Target, a glutaredoxin domain-containing protein: MTNVATVYSTTTCPYCTMMKNYLTEQNIEFEEVLLTTEEEKKKLVEETGQMGVPQTKLNGKWILGFNPEAVQEALKG

Starting nanobody, numbered sequentially along the chain: QLQLVESGGGLVQAGGSMRLSCAASRNIINNGMGWHRQAPGKQRELVAKIVMEDITYADSVKGRFTISRDNTKNTVYLQMNSLKVEDTAVYYCAARDYFDDKDYWGQGTQVTVSS

Structure prediction before any mutation:
């Protein structure tokens, strides 16, 4: 299994829900990391350079926001 | 920090049209965006919002107003048609940031509809 994603999200994020639904529809396994503290949010920004959720890591690539095209590109990977 | 700047307001005759713009200081791809308005002596009310593909309008503006966004320009629009005197208000652009769970507001633009 080489297509396991990690979705970074917050509790009330509708774009995060949409991304998780999309990954499910595409049969892409994923785990979710809920960002509940400012420290966790800081660490994500330090790694990716981006503020915002969802941020999805798939096949070594980071995807900002709900972006099916970027997911499909990462699958080609 | 997200800054929002509205433009496009002014005076228009009833039955006319006007387009408001809201320029954001950064990428808004992950934001819920919306327009609210406040008439003198009234509470601020939602006019329209767009979150991904989901668009919501207040009943009083359905069929007359259209919200849209251009993420490549970090801009949100409100097209207002068939304007009524009752639409006179200060119109505010708003953004919901789901990373920090805060609402961000512009300073507002006046829309005055004369008969």
């Amino acid at each position: 299994m080489t297509n396991v994603a990690t979705v970074y999200s917050t509790t009330t994020c509708p774009y995060c829900t949409m991304m998780k639904n999309y990954l499910t529809e595409q049969n892409i396994e994923f785990e979710e990391v809920l960002l509940t503290t400012e420290e966790e949010k800081k660490k994500l920004v330090e790694e990716t350079g981006q503020m915002g959720v969802p941020q999805t890591k798939l096949n070594g690539k980071w995807i900002l926001g709900f972006n099916p095209e970027a997911v499909q590109e990462a699958l080609k990977g | 920090q997200l800054q929002l700047v509205e433009s496009g307001g002014g005076l228009v005759q009833a039955g006319g049209s006007m387009r408001l713009s809201c320029a954001a200081s950064r990428n808004i791809i992950n934001n819920g965006m919306g327009w609210h308005r406040q008439a003198p002596g009234k509470q601020r009310e939602l006019v329209a919002k767009i979150v991904m593909e989901d668009i919501t309008y207040a009943d009083s503006v359905k069929g007359r107003f259209t919200i849209s966004r251009d993420n490549t320009k970090n801009t949100v629009y409100l097209q207002m048609n068939s304007l009524k005197v009752e639409d006179t208000a200060v119109y505010y652009c708003a953004a919901r940031d789901y990373f920090d769970d805060k609402d961000y507001w512009g300073q507002g633009t006046q829309v005055t509809v004369s008969s």

All structures and effects described here were computed rather than measured.

## Variant 1: N30R/N31I

N30R/N31I was predicted to destabilize the complex. In the starting binder's CDR1, N30 lay against target V53 and hydrogen-bonded to its backbone, while the N31 backbone bonded to target Y15. The variant could not be placed reliably, and neither change could be blamed alone. The starting sequence remained the working design.

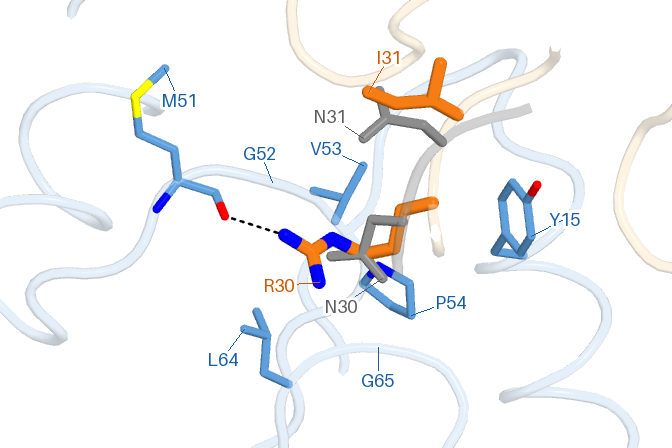
N30R/N31I near target Y15, G52 and V53, with old side chains in gray, new ones in orange and target residues in blue. Only one of the repeated predictions is pictured each time, with dashes for its possible hydrogen bonds; the discussion ignores those that don't recur across predictions.

## Variant 2: N30D/G32I

With N30D/G32I, predicted binding held steady. D30, similar in shape to asparagine, kept the hydrogen bond and packing with target V53 and added G52. Position 32 remained marginal, grazing target P14 instead of Y15, while binder Y98 traded contact with target Y15 for T12. These shifts apparently brought no net benefit, and the changes were not kept.

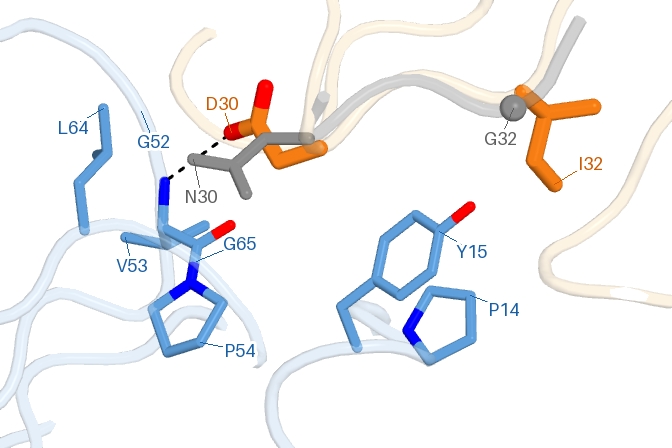
N30D/G32I near target P14, Y15, G52 and V53.

## Variant 3: Y98Q

When modeled, Y98Q appeared to impair binding. In CDR3, Y98 rested against target C13, P14 and Y15, and its backbone hydrogen-bonded to T10. Glutamine gave no dependable binding geometry, possibly because a flexible amide could not replace the broad phenolic ring. Y98 was retained.

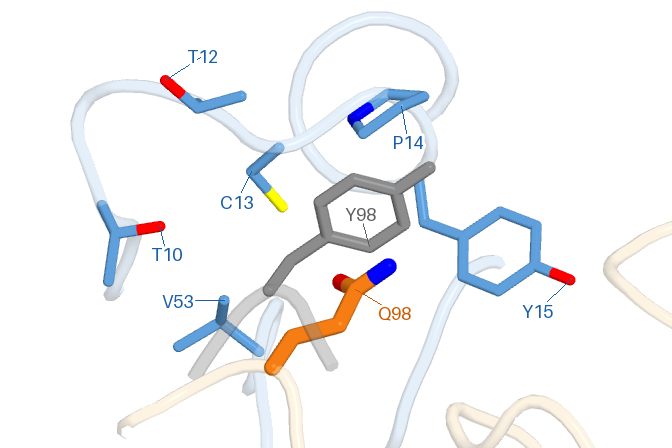
Y98Q beside target T10, C13, P14 and Y15.

## Variant 4: V51W/D101Y

V51W/D101Y probably impaired binding, according to the calculation. V51 in CDR2 had fitted against target P14 and Y15, and D101 in CDR3 had hydrogen-bonded to target T12. Either large ring might have crowded its site, but the variant's placement was too uncertain to tell. Both changes were dropped.

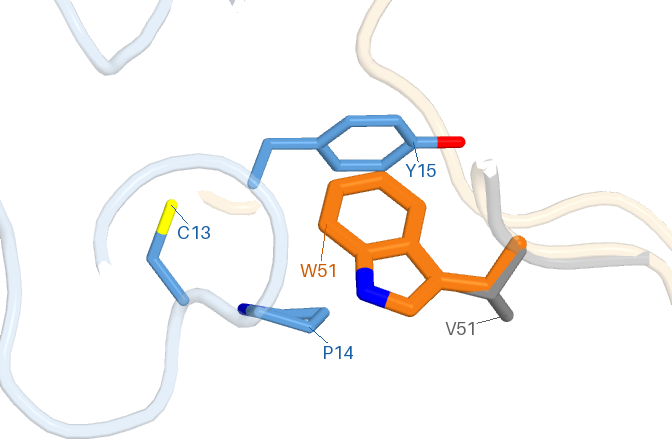
V51W near target C13, P14 and Y15, with the variant overlaid on the earlier design's pose.

## Variant 5: N30M/Y98K

With N30M/Y98K, the complex was expected to form less readily. The changes removed both the amide that bonded to the target V53 backbone and the ring that covered target C13, P14 and Y15. No reliable arrangement emerged, and either loss could have contributed. The working design stayed the same.

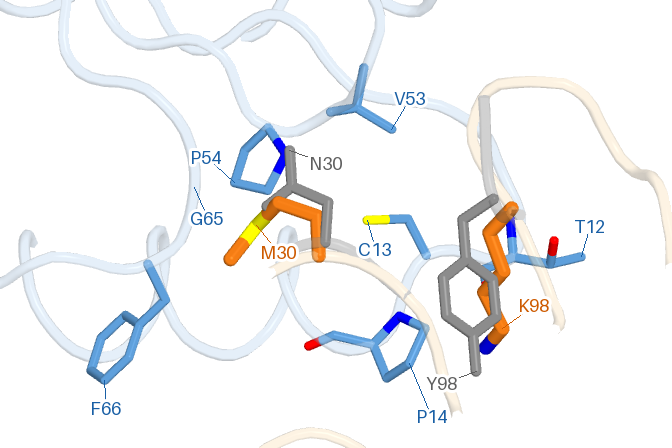
N30M/Y98K near target C13, P14 and V53, overlaid on the earlier design's pose.

## Variant 6: V51Y

The computed outcome of V51Y was a less stable complex, and the change was discarded. Although the new contacts could not be established, this single substitution suggested that the space valine occupied beside target P14 and Y15 was poorly suited to a bulky aromatic ring.

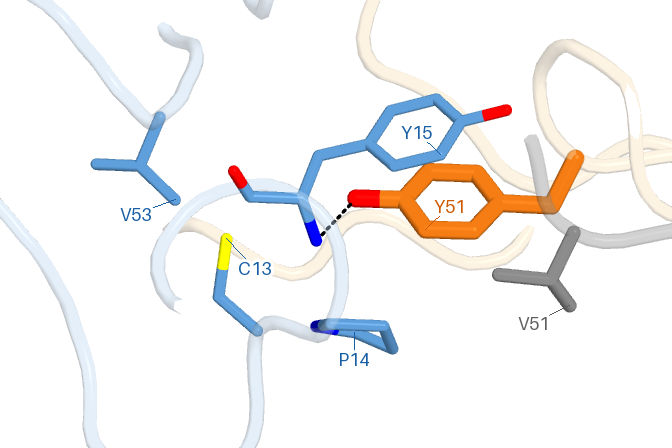
V51Y beside target C13, P14, Y15 and V53.

## Variant 7: Y98F

For Y98F, predicted binding deteriorated. Phenylalanine preserved the ring that had met target C13, P14 and Y15, yet gave no trustworthy complex. This implied a role for the hydroxyl, which the contacts did not explain, since the bond to target T10 came from the binder's backbone. Tyrosine was kept.

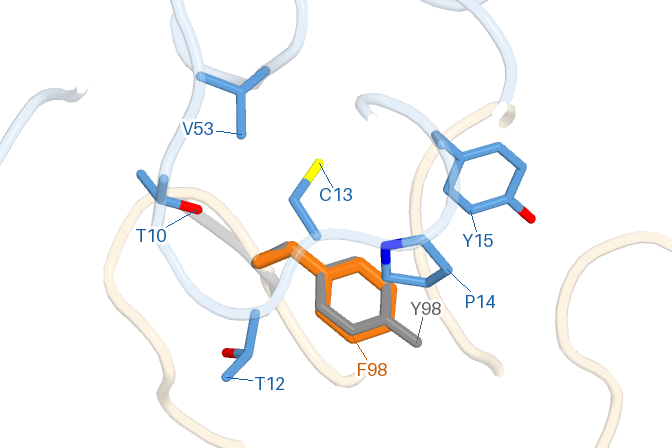
Y98F beside target T10, C13, P14 and Y15.

## Variant 8: N31D

In the model, N31D appeared to enhance binding. Residue 31 kept its backbone hydrogen bond to target Y15, while neighboring binder N30 gave up its bond and packing with target V53 and settled against Y15. The new carboxylate had no evident partner, so the cause of the gain was unclear. N31D entered the working design.

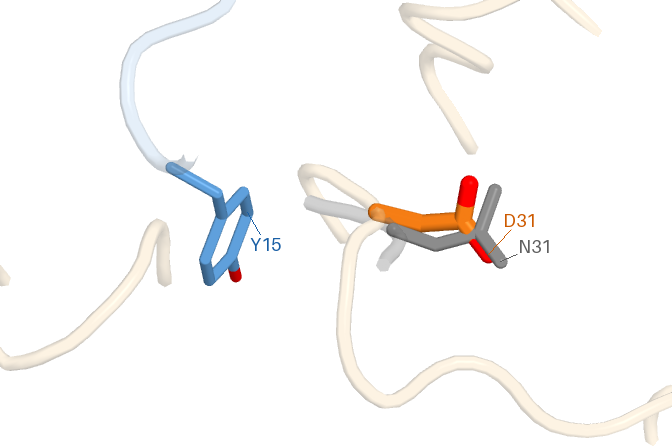
N31D next to target Y15.

## Variant 9: V51I

V51I probably made no difference to predicted binding. Valine in the working design contacted target P14, whereas isoleucine also reached Y15. Meanwhile, binder N30 left target Y15 and regained its bond to the V53 backbone. A slightly larger aliphatic group thus seemed tolerated, but it was not adopted.

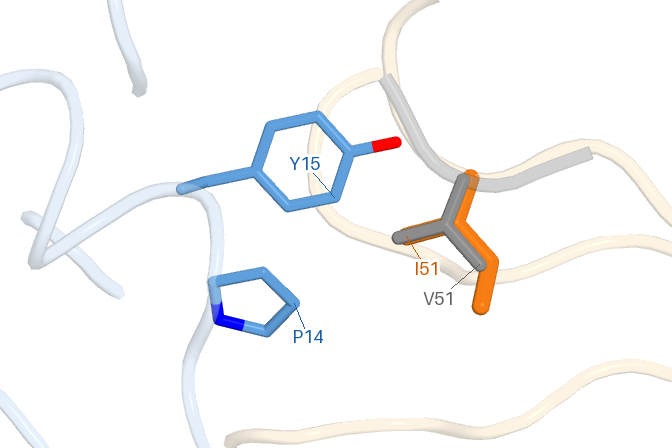
V51I beside target P14 and Y15.

## Variant 10: Y98N

After Y98N, the complex was predicted to form far less readily, and the binder could not be positioned with confidence. A short amide presumably could not span target C13, P14 and Y15 as tyrosine had. Together with the glutamine and phenylalanine results, this suggested that the whole phenolic side chain mattered. Y98 stayed.

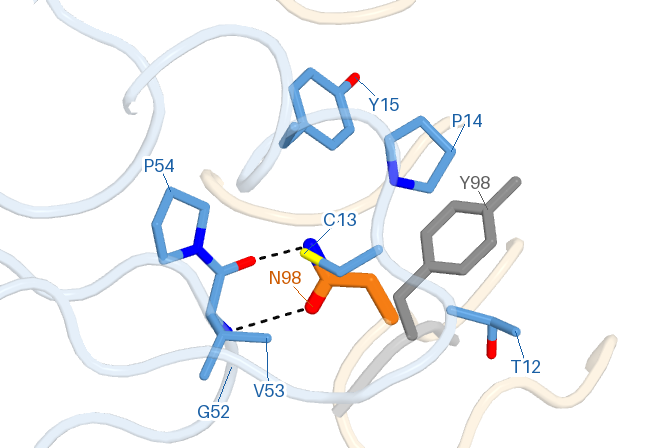
Y98N near target T12, C13, P14 and Y15.

## Variant 11: M52A/D101E

M52A/D101E greatly stabilized the modeled complex. A52 lost methionine's contact with target P14 but kept the backbone bond to Y15 and the packing against Y15 and M18. Binder V51 also gained contact with target Y15.

Where D101 had hydrogen-bonded to target T12, E101 lay against T10 and formed a salt bridge with K41. Its extra methylene plausibly brought the charge within reach of the lysine, although neither change was tested alone. Both joined N31D in the working design.

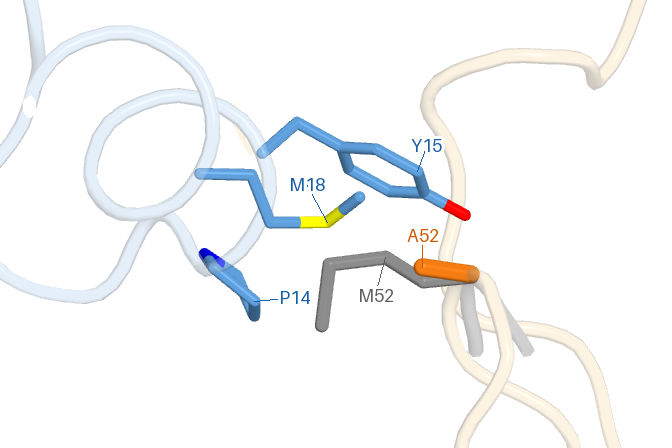
M52A beside target P14, Y15 and M18.

## Variant 12: F99L/E101R

With F99L/E101R, predicted binding deteriorated sharply, and no credible placement was found. F99 had nestled among target L35, K41, V45, M51, G52 and V53. Leucine may have underfilled this largely nonpolar site, while arginine at 101 may have been repelled by target K41. Neither change was carried forward.

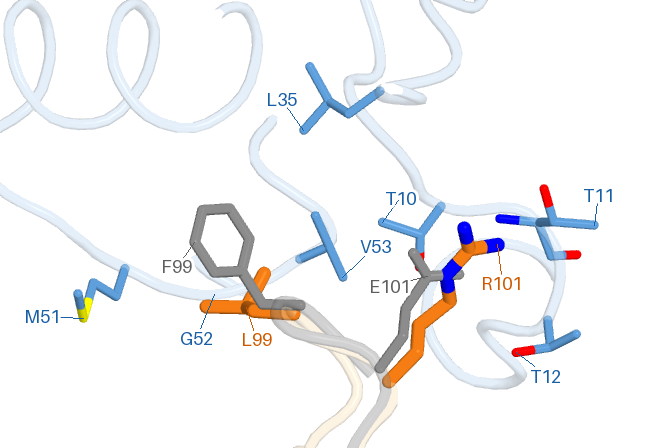
F99L/E101R near target T10, L35, M51 and V53, overlaid on the earlier design's pose.

## Variant 13: F99W/E101Y

As modeled, F99W/E101Y appeared to impair binding severely. Tryptophan enlarged the ring that had fitted against target V45, M51 and V53, and tyrosine removed the charge paired with target K41. Without a dependable structure or single-change variants, crowding could not be distinguished from loss of the salt bridge. The pair was rejected.

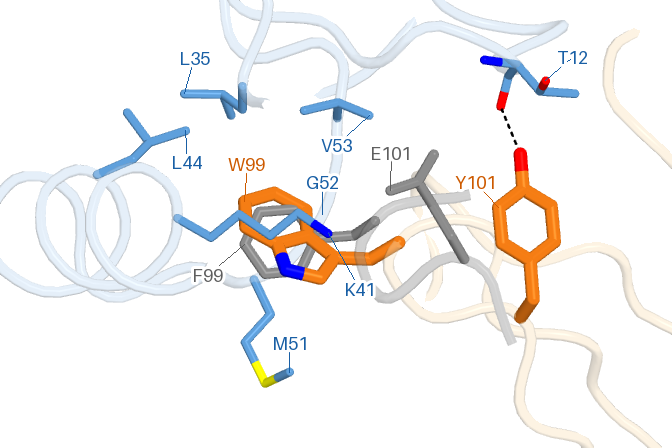
F99W/E101Y near target L35, K41, M51 and V53.

## Variant 14: V51T/A52I

V51T/A52I was computed to weaken binding greatly. V51 had sat against target P14 and Y15, whereas T51 only brushed Y15. I52 still met target Y15 and M18 but lacked the backbone bond to Y15. Added polarity at 51 or branching at 52 may have disturbed the fit of CDR2. The working design was unchanged.

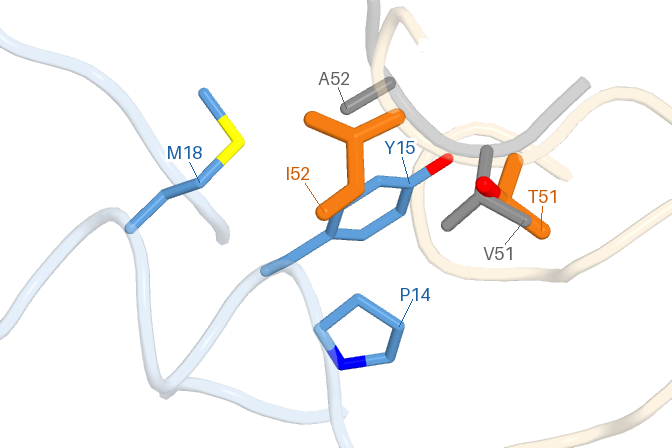
V51T/A52I beside target P14, Y15 and M18.

## Variant 15: F99K

With F99K, the complex was expected to form far less readily, and its geometry was uncertain. The likely cost was exchanging an aromatic ring for a positive charge among target L35, V45, M51 and V53, close to the like-charged K41. F99 was retained.

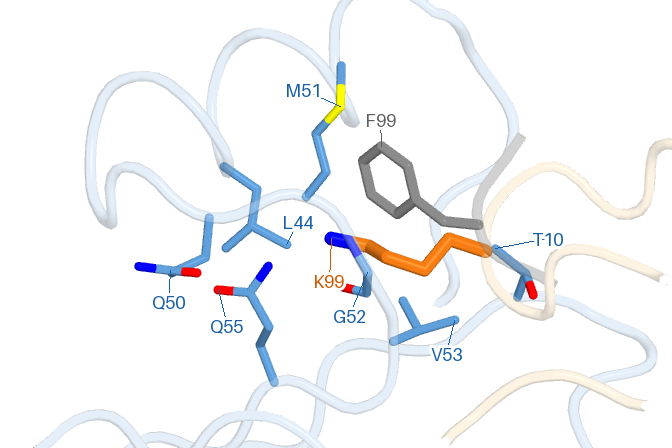
F99K near target L44, M51, G52 and V53, overlaid on the earlier design's pose.

## Variant 16: V51P

The predicted outcome of V51P was a more stable complex. Proline made only light contact with target P14 and Y15, where valine had packed. Binder A52 lost its backbone bond to target Y15 and its contact with M18, which binder E53 now met instead. These contacts did not account for the gain, though proline may have restrained CDR2 in a favorable shape. The change was kept.

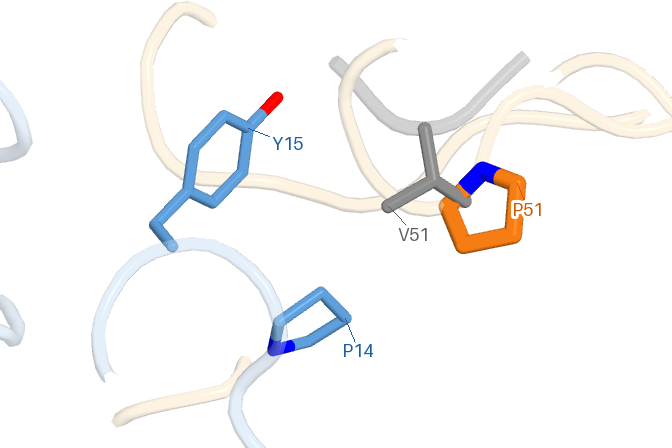
V51P beside target P14 and Y15.

## The resulting design

The best design overall carried N31D/V51P/M52A/D101E. It had a confidently modeled interface and was predicted to bind far better than the starting nanobody.

Final sequence: QLQLVESGGGLVQAGGSMRLSCAASRNIINDGMGWHRQAPGKQRELVAKIPAEDITYADSVKGRFTISRDNTKNTVYLQMNSLKVEDTAVYYCAARDYFDEKDYWGQGTQVTVSS

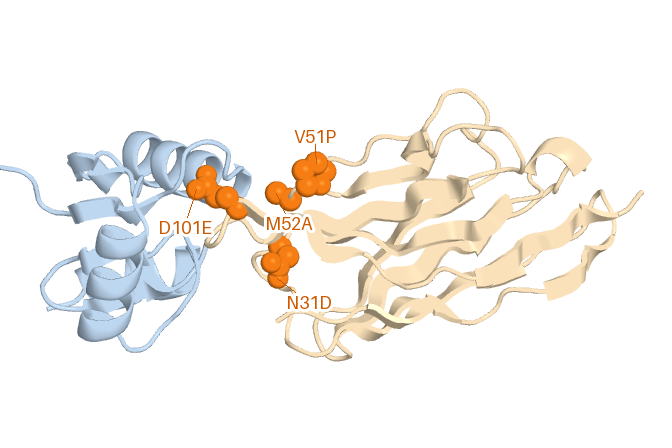
The whole final complex, with the target in pale blue, the binder in pale orange and side chains that differ from the start as orange spheres.

## What the predictions favored

The predictions favored a CDR3 with two aromatic anchors and an acidic residue. Tyrosine at 98 covered target T12 through Y15, and phenylalanine at 99 occupied the site around target V45, M51 and V53. Their backbones bonded to target T10 and K41, respectively. Glutamate at 101, favored together with alanine at 52, paired with target K41.

Target Y15 was the other focus, forming hydrogen bonds with binder framework residue R69 and the backbones of binder I29 and D31. Nearby, the preferred binder had aspartate at 31 and a compact proline and alanine at 51 and 52, with E53 reaching target M18.

The predictions argued against replacing Y98, even with phenylalanine, and against lysine at 99 or a large aromatic at 51. Resizing F99, removing the acid at 101, placing arginine or methionine at 30, and combining T51 with I52 were also disfavored, although that evidence came only from paired changes.